# Side-chain changes in a minibinder for an MmcQ/YjbR family protein

The starting design is a helical minibinder of 83 residues, set against an MmcQ/YjbR family DNA-binding protein from Bacteroidales. Every structure and every verdict on binding here comes from computation, not measurement.

Target: MDLMDCRDYILSLPEVEESQSFDDEVVVYKIGGKWFAVVIFSRGGYLAVKCNPDRAIILRDRYSAITPAWHFNKRHWNDLLVAQLPDEVVKREIRHSYFCVVKKGVVPKSRRCELLVLASEAGIVDDAELFY

Starting design: FIMEVIRRVEAGQEIFRQAKRDGKSDDEALELVYASGLLDLAGVHVVAELVEAETEDDRAEALIELGHYLIDALEAERRRRAQ

Folding the sequences together gives this model.
């Protein structure tokens, strides 16, 4: 996938907002006001996504194209070099980040339930739990 | 050094709050925090987490993010001093 393919997939998730308010270099993807994916164009083909910290360590060991985020909290954020990863790995990590934020960050709690239902109805799952 | 980073995060929160009192949207308020030059993008994200926290779980998560931001800042400063 390239970054435009990633954008299309990110925007296919329920209720995602795209923001480019900071400057021309940064695009932020939000769910319920919370950041779950970020593109910084000067990074050159990286997508920053949130990840469970234990899972992030495993992924960085498994894929040379997954590294600690350059611009964000290195415990909770990975940089994905999206052109050097299988498409399904990129999509899986986008979904994982979306669910990390929805499950813990989105308020009010009724909104969390709405989003989880919408994702389930669309067949979108957080398969991070399969890598325990 | 750590207190200066904490002061910058606190100043970012105050910039956000003042922008909200002035009628700016959340995105406009965060843009002003970023434009202030006090914080890098990670710091702006920490400010966003802190100002948007509504539950005790949200607050705990925001404080964890702040803690990691401070650790990263300390590590970067130690590397600079070792050069």
């Amino acid at each position: 996938m390239d970054l435009m393919d990633c954008r299309d997939y990110i925007l296919s998730l329920p209720e995602v907002e795209e923001s480019q308010s900071f400057d021309d270099e940064v695009v932020v993807y939000k769910i319920g006001g919370k950041w779950f994916a970020v593109v910084i164009f000067s990074r050159g083909g990286y997508l920053a996504v949130k990840c469970n910290p234990d899972r992030a360590i495993i992924l960085r060991d498994r894929y040379s194209a997954i590294t600690p985020a350059w611009h964000f909290n290195k415990r909770h954020w990975n940089d994905l070099l999206v052109a050097q990863l299988p498409d399904e790995v990129v999509k899986r990590e986008i979904r994982h980040s979306y669910f990390c934020v929805v499950k813990k960050g989105v308020v009010p709690k009724s909104r969390r339930c709405e989003l989880l239902v919408l994702a389930s109805e669309a067949g979108i799952v957080d398969d991070a739990e399969l890598f325990y | 050094f750590i207190m200066e980073v904490i002061r910058r995060v606190e100043a970012g929160q105050e910039i956000f709050r003042q922008a909200k009192r002035d009628g700016k949207s959340d995105d406009e308020a965060l843009e002003l925090v970023y434009a202030s030059g006090l914080l890098d993008l990670a710091g702006v994200h920490v400010v966003a987490e802190l100002v948007e926290a509504e539950t005790e779980d949200d607050r705990a998560e925001a404080l964890i993010e702040l803690g990691h931001y401070l650790i990263d800042a300390l590590e970067a400063e130690r590397r600079r001093r070792a050069q």

The binder's helix 2 rests on the target's Ser21 and Phe22. Helix 3 covers a largely nonpolar patch that includes the target's Val26, Trp35, Ile40 and Phe72, while helix 4 meets its loops around Asn73 and Val107. Each trial changes the binder and is compared with the baseline, the best design so far.

## Trial 1: H45D

His45, in helix 3, packs against the target's Trp35, Phe72 and Trp77. Is predicted binding better after H45D, or not?

Result: Not. It is far worse, and the baseline stays. No reliable pose emerges. In this setting, losing the histidine ring probably costs aromatic packing that nothing replaces.

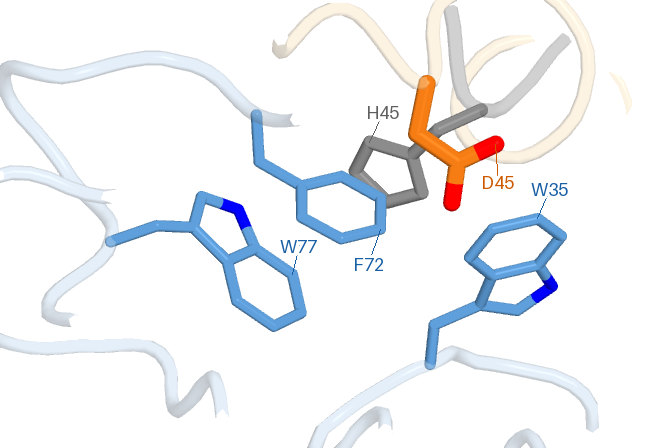
H45D laid onto the baseline pose near the target's Trp35, Phe72 and Trp77, with the old side chain gray, the new one orange and target residues blue. Only one of the repeated predictions is pictured each time, with dashes for its possible hydrogen bonds; the text follows the consensus of the predictions, so the two can differ.

## Trial 2: Y34L, L41F, H45E

Tyr34 in helix 2 touches the target's Phe22. In helix 3, Leu41 meets the target's Val26, Ile40 and Phe72, and His45 its aromatic cluster. What is the verdict on Y34L, L41F and H45E?

Result: Strongly detrimental to predicted binding, so the baseline stands. The binder cannot be placed with confidence. Three packing residues change at once, and the blame cannot be apportioned.

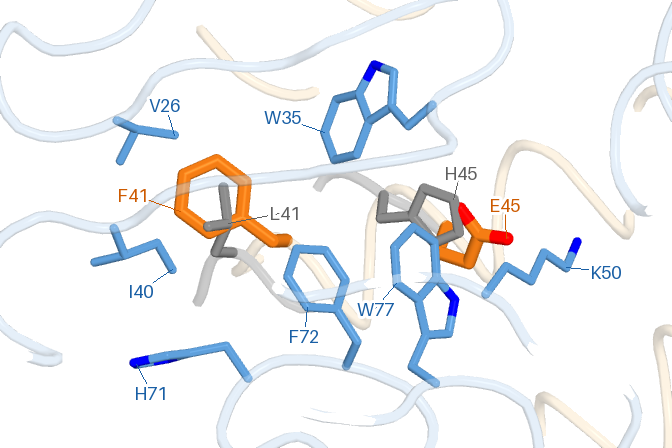
L41F and H45E among the target's Val26, Trp35, Ile40, Phe72 and Trp77.

## Trial 3: L30D

Leu30, in helix 2, lies against the target's Phe22. Is it true that L30D would leave binding unaffected?

Result: No, binding is predicted to drop, and the change is discarded. The pose becomes uncertain. A carboxylate is probably a poor neighbor for a phenyl ring, which cannot replace the water it sheds.

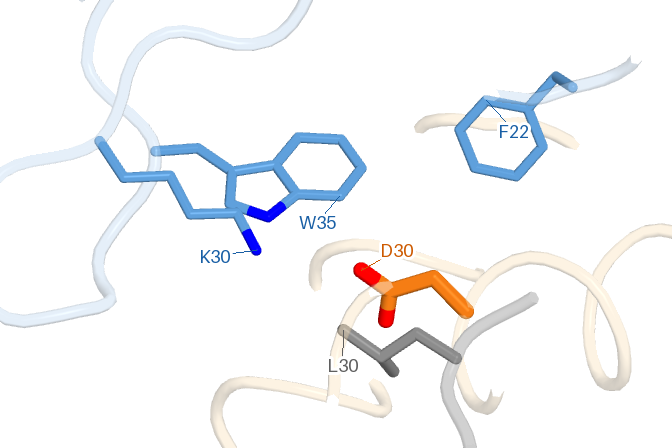
L30D near the target's Phe22, Lys30 and Trp35.

## Trial 4: D58Q, R59K, H68D

In helix 4, Asp58 touches the target's Val107 and pairs with its Arg112, while Arg59 has no lasting contact. His68 hydrogen-bonds to the target's Asn73 and packs against its Arg75 and His76. At a best estimate, do D58Q, R59K and H68D strengthen, weaken or preserve binding?

Result: They strengthen it, by this prediction, and all three enter the baseline. Asp68 keeps the Asn73 bond and adds a salt bridge to Arg75. Gln58 trades its bridge for a hydrogen bond to the target's Gly105 backbone, Lys59 stays free, and the binder's Glu54 leaves Val107. The new charge pair may help, though it is not tested alone.

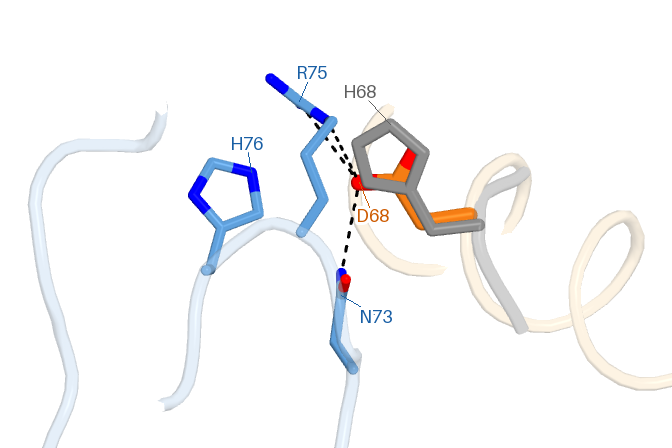
H68D beside the target's Asn73, Arg75 and His76.

## Trial 5: H45D, E49D, E65M

His45 sits on the target's aromatic cluster, and Glu49, one turn along, grazes its Lys34. Glu65 in helix 4 bonds to the target's Lys50 and Asn73. Is predicted binding better after H45D, E49D and E65M?

Result: Better, yes, and this becomes the baseline. Asp45 packs on the target's Trp35, Asp49 bridges to Lys34, and Met65 rests on His76. The binder's Val44 shifts from Phe22 to Trp35, and its Glu31 gains a hydrogen bond to Ser21. H45D did badly alone, so its effect apparently depends on its companions or on the changes from trial 4.

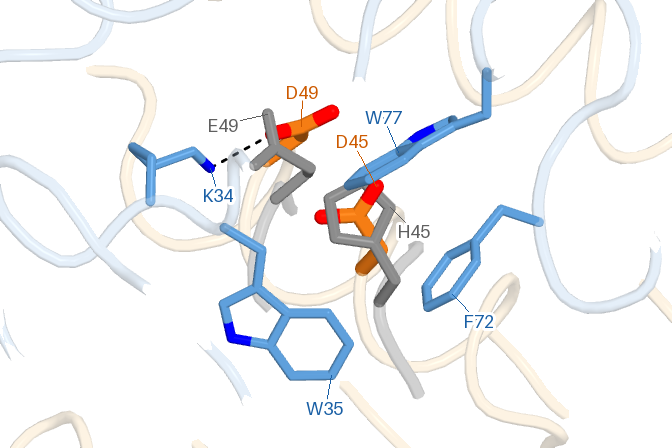
H45D and E49D with the target's Lys34, Trp35, Phe72 and Trp77.

## Trial 6: D49N, D68S, Y69W

Asp49 pairs with the target's Lys34. Asp68 pairs with its Arg75 and bonds to Asn73 and His76, while Tyr69 only brushes Asn73. How should D49N, D68S and Y69W be judged?

Result: Highly detrimental in the prediction, and none is kept. Asn49 hardly reaches Lys34, Ser68 retains only a backbone bond to Asn73, and Trp69 adds little. Losing two salt bridges is a plausible cause.

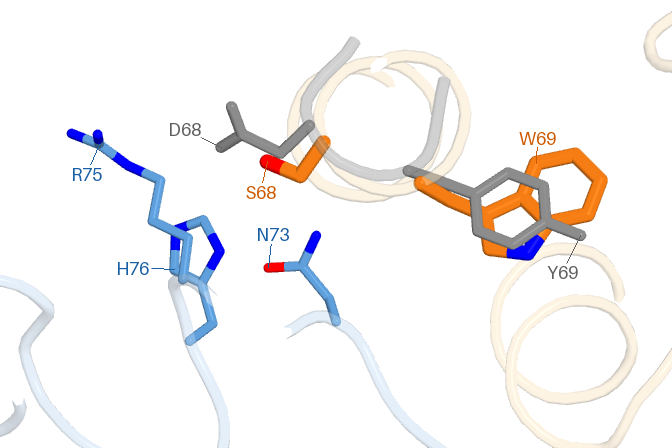
D68S and Y69W near the target's Asn73, Arg75 and His76.

## Trial 7: A48D

Ala48, in helix 3, makes slight contact with the target's Lys34. Would A48D leave binding unaffected?

Result: No, predicted binding falls sharply, and the baseline is retained. There is no dependable pose. Despite the nearby lysine, the site may be too tight for aspartate, or too acidic with the binder's Asp45, Asp49 and Glu52 close by.

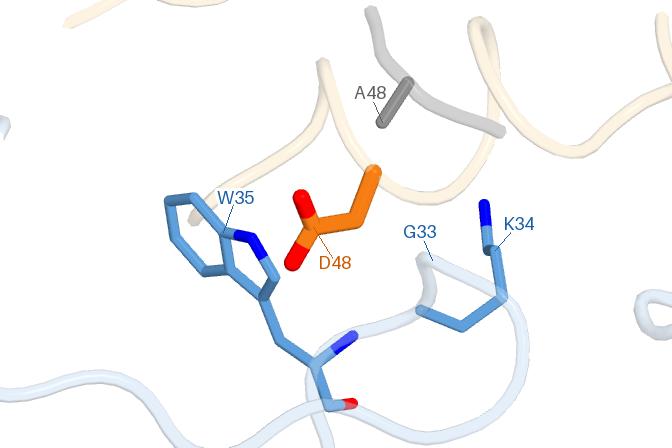
A48D laid onto the baseline pose by the target's Gly33, Lys34 and Trp35.

## Trial 8: Y34E, L41E, D68F

Tyr34 contacts the target's Phe22 and Asp23, Leu41 covers its nonpolar patch, and Asp68 holds its Asn73 loop. Are Y34E, L41E and D68F expected to strengthen, weaken or preserve binding?

Result: They weaken it, by this estimate, and are dropped. The binder adopts a different pose: Glu34 has no stable partner, Glu41 pairs with the target's Lys50 and Lys104, and Phe68 lies by Ser21, Val26 and Trp35. The new contacts apparently fail to make up for the original ones.

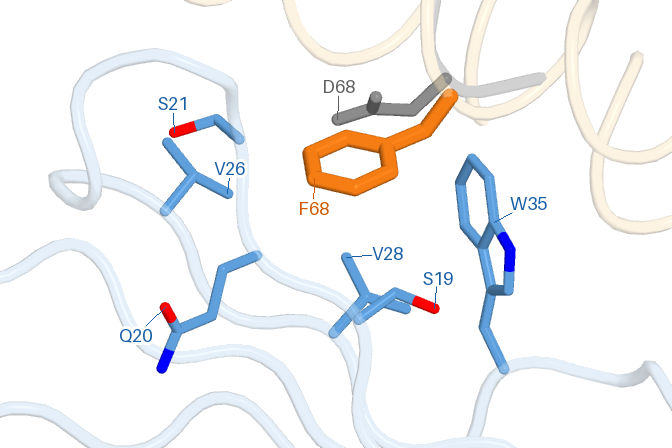
D68F, with the old binder laid onto the new pose, near the target's Ser21, Val26, Val28 and Trp35.

## Trial 9: M3E, A35K, I64K

Met3, Ala35 and Ile64, in helices 1, 2 and 4, make no consistent contact with the target. Is predicted binding better after M3E, A35K and I64K, or not?

Result: Better, yes, and all three carry forward. Glu3 remains out of contact, Lys35 skims the target's Ser21 and Phe22, and Lys64 skims His76. The binder's Leu30 loses its packing on Phe22. These contacts do not explain the gain.

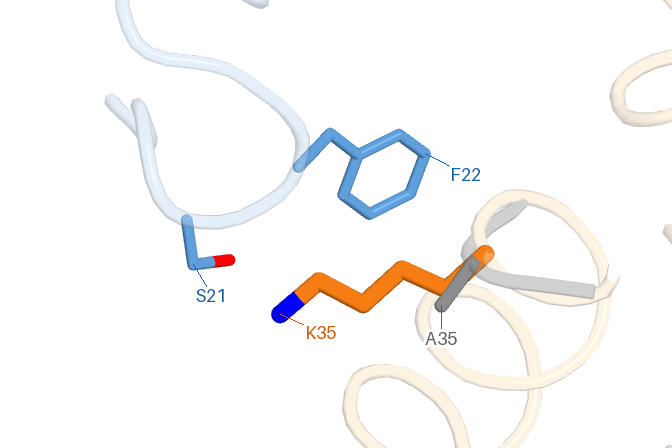
A35K beside the target's Ser21 and Phe22.

## Trial 10: A48D

In the present baseline, Ala48 has a backbone hydrogen bond with the target's Lys34. What is the verdict on A48D here?

Result: Very detrimental to predicted binding, so alanine stays. Again no trustworthy pose appears. The backbone bond suggests a close approach that leaves little room for a larger, charged side chain.

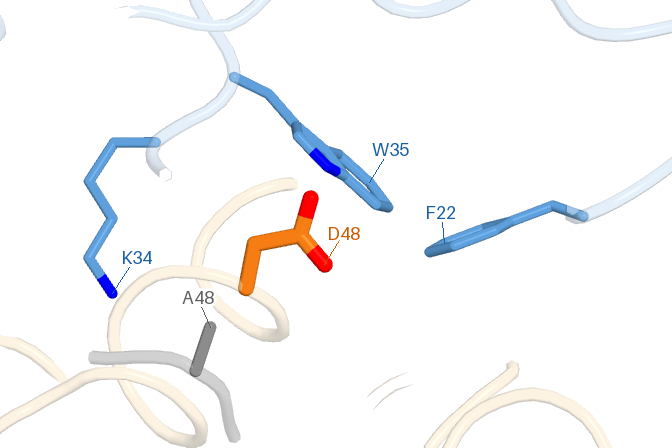
A48D laid onto the baseline pose near the target's Phe22, Lys34 and Trp35.

## Trial 11: E52Q

Glu52, in helix 3, forms a salt bridge with the target's Lys34. Is it true that E52Q would leave binding unaffected?

Result: Yes, predicted binding is essentially unaffected, and the baseline is unchanged. Gln52 only grazes the target's Gly33 and Lys34. The bridge seems dispensable, perhaps because the binder's Asp49 also pairs with that lysine.

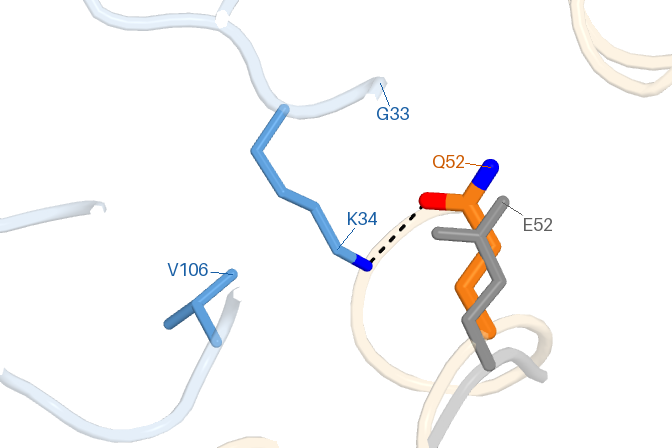
E52Q near the target's Gly33, Lys34 and Val106.

## Trial 12: A42S

Ala42, in helix 3, packs against the target's Phe72. Is A42S likely to strengthen, weaken or preserve binding?

Result: It weakens it greatly, by this prediction, and is not kept. Ser42 still touches Phe72 and even adds a hydrogen bond to the target's Asn73 backbone. Burying a hydroxyl beside the ring may cost more than that bond returns.

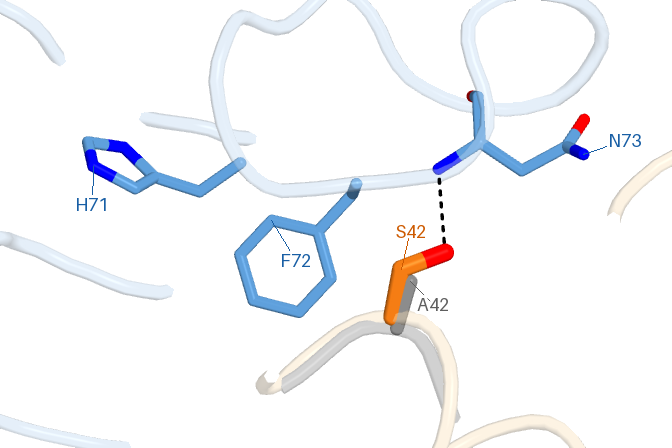
A42S with the target's His71, Phe72 and Asn73.

## Trial 13: E52W

Glu52 still pairs with the target's Lys34. Is predicted binding better after E52W?

Result: Better, yes, and Trp52 joins the baseline. It packs on the target's Gly33 and Lys34. A broad ring can cover glycine's exposed backbone and lysine's hydrocarbon stem. Since removing the charge with glutamine made little difference, the added packing probably supplies the gain.

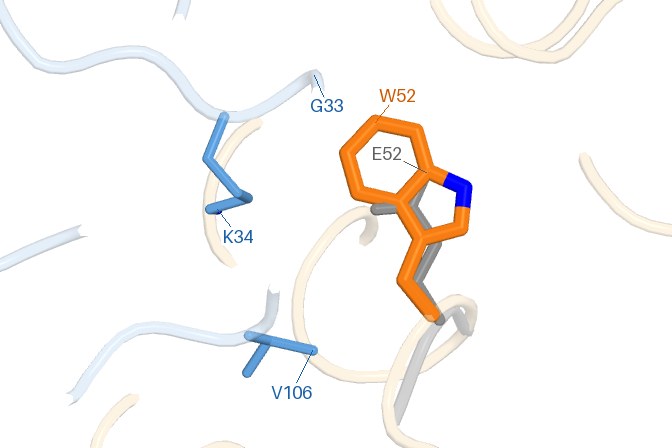
E52W near the target's Gly33, Lys34 and Val106.

## Trial 14: D68Q

Asp68 bridges to the target's Arg75 and hydrogen-bonds to its Asn73 and His76. What is the verdict on D68Q?

Result: Detrimental to predicted binding, so aspartate remains. Gln68 bonds to Asn73 and His76 but merely packs on Arg75. The binder's Asp72 takes over the salt bridge and gives up its own Asn73 contacts. This suggests that an acid at 68 lets both residues engage the loop.

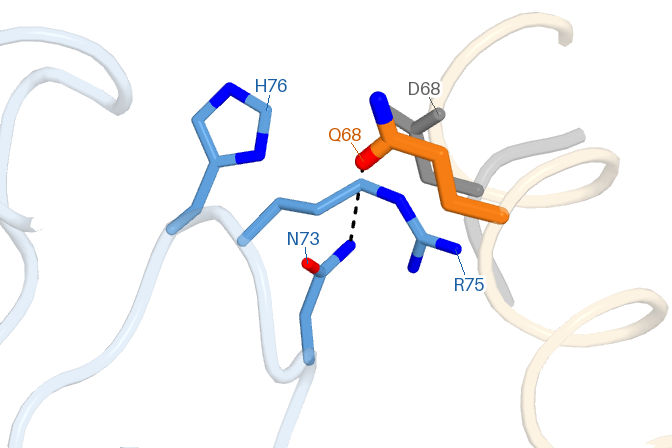
D68Q beside the target's Asn73, Arg75 and His76.

## Trial 15: D49M, A53R, D68P

Asp49 contacts the target's Lys34 and Val106, Ala53 in the following loop brushes Val106, and Asp68 holds the Asn73 loop. Would D49M, A53R and D68P leave binding unaffected?

Result: No, binding is predicted to drop steeply, and the baseline holds. No convincing pose is found. Two salt-bridging acids are removed and proline may distort helix 4, but the effects cannot be separated.

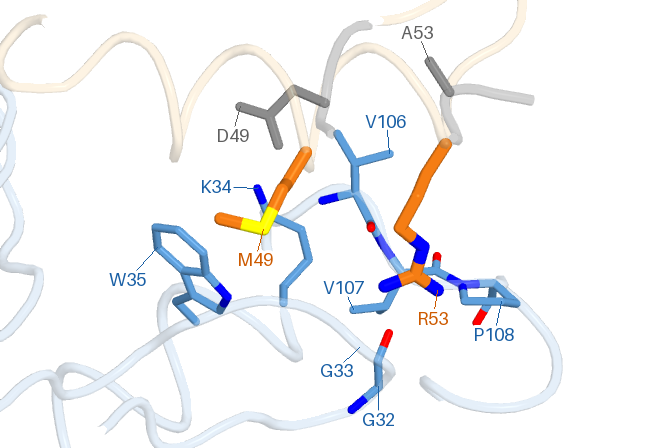
D49M and A53R laid onto the baseline pose near the target's Lys34, Trp35, Val106 and Val107.

## Trial 16: L30F, L41E, A76K

Leu30 now just grazes the target's Phe22, and Leu41 packs on its Val26, Trp35, Ile40 and Phe72. Ala76 in helix 4 has no regular partner. Do L30F, L41E and A76K strengthen, weaken or preserve binding?

Result: They weaken it markedly, by this computed estimate, and are set aside. Phe30 and Lys76 make no persistent contact, Glu41 touches only the target's Phe22 and Phe72, and the binder's Tyr34 loses Asp23. A charge on the nonpolar patch is the likeliest cause, though it is not isolated.

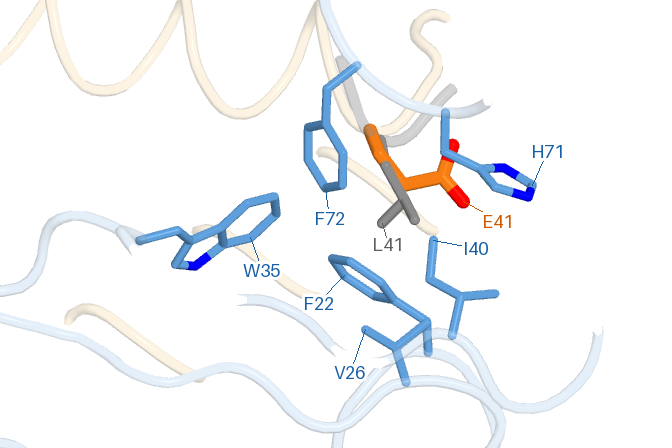
L41E among the target's Phe22, Val26, Trp35, Ile40 and Phe72.

## Trial 17: E31M, A53W, D57N

Glu31 in helix 2 packs on the target's Ser21 and Phe22, Ala53 skims its Val106, and Asp57 in helix 4 has no steady partner. Is predicted binding better after E31M, A53W and D57N, or not?

Result: Not. It is far worse, and the baseline stays. The placement becomes unreliable. Tryptophan may crowd the target's Val106 loop, but the contacts do not identify a cause.

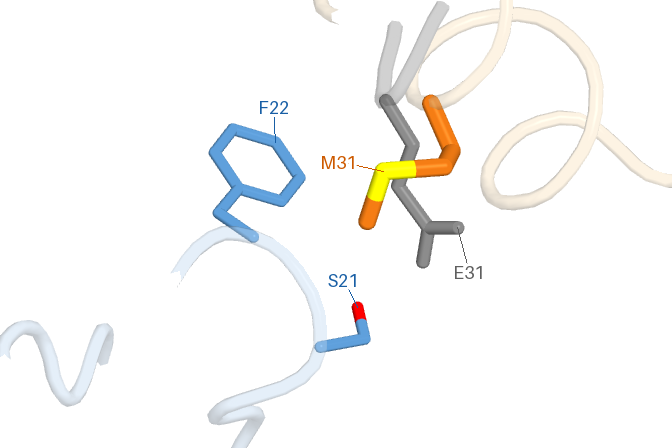
E31M laid onto the baseline pose by the target's Ser21 and Phe22.

## The final design

The best design comes from trial 13 and combines the changes of trials 4, 5, 9 and 13. Its predicted binding is far better than the starting design's, and its modelled interface is confident.

Final design: FIEEVIRRVEAGQEIFRQAKRDGKSDDEALELVYKSGLLDLAGVDVVADLVWAETEDQKAEALKMLGDYLIDALEAERRRRAQ

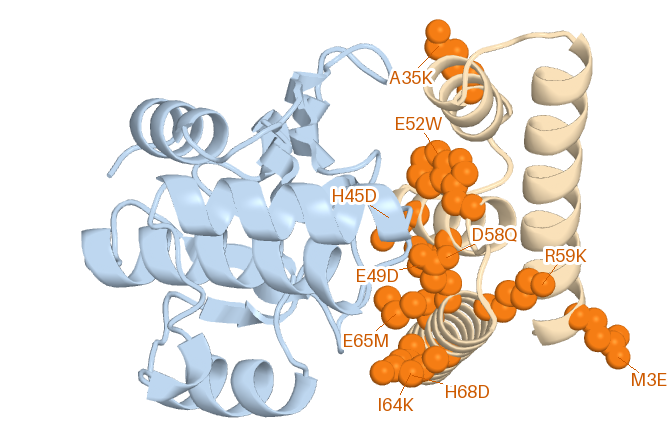
The final complex, with the target pale blue, the binder pale orange and side chains that differ from the start as orange spheres.

## What this target wants from a binder

The predictions favor a nonpolar center on helix 3, with Leu41, Ala42 and Val44 over the target's Val26, Trp35, Ile40 and Phe72. On helix 2, the binder's Glu31 and Tyr34 cover the target's Phe22, although neither is tested alone.

Around that center, they favor well-placed acids: Asp45 and Asp49 at the target's Lys34, and Asp68 at its Arg75, with the binder's Asp72 holding Asn73. Asp45 is favored only alongside other changes. Position 52 does best with a broad aromatic ring over the target's Gly33 and Lys34. The binder's Met65 and Gln58, both introduced in groups, meet the target's His76 and Val106 respectively.

The predictions disfavor aspartate at binder positions 30 and 48, serine at 42 and loss of the acid at 68. Every variant replacing Leu41 or enlarging Ala53 also fares worse, though always with other changes present. An extra hydrogen bond or a nearby opposite charge does not by itself promise better predicted binding.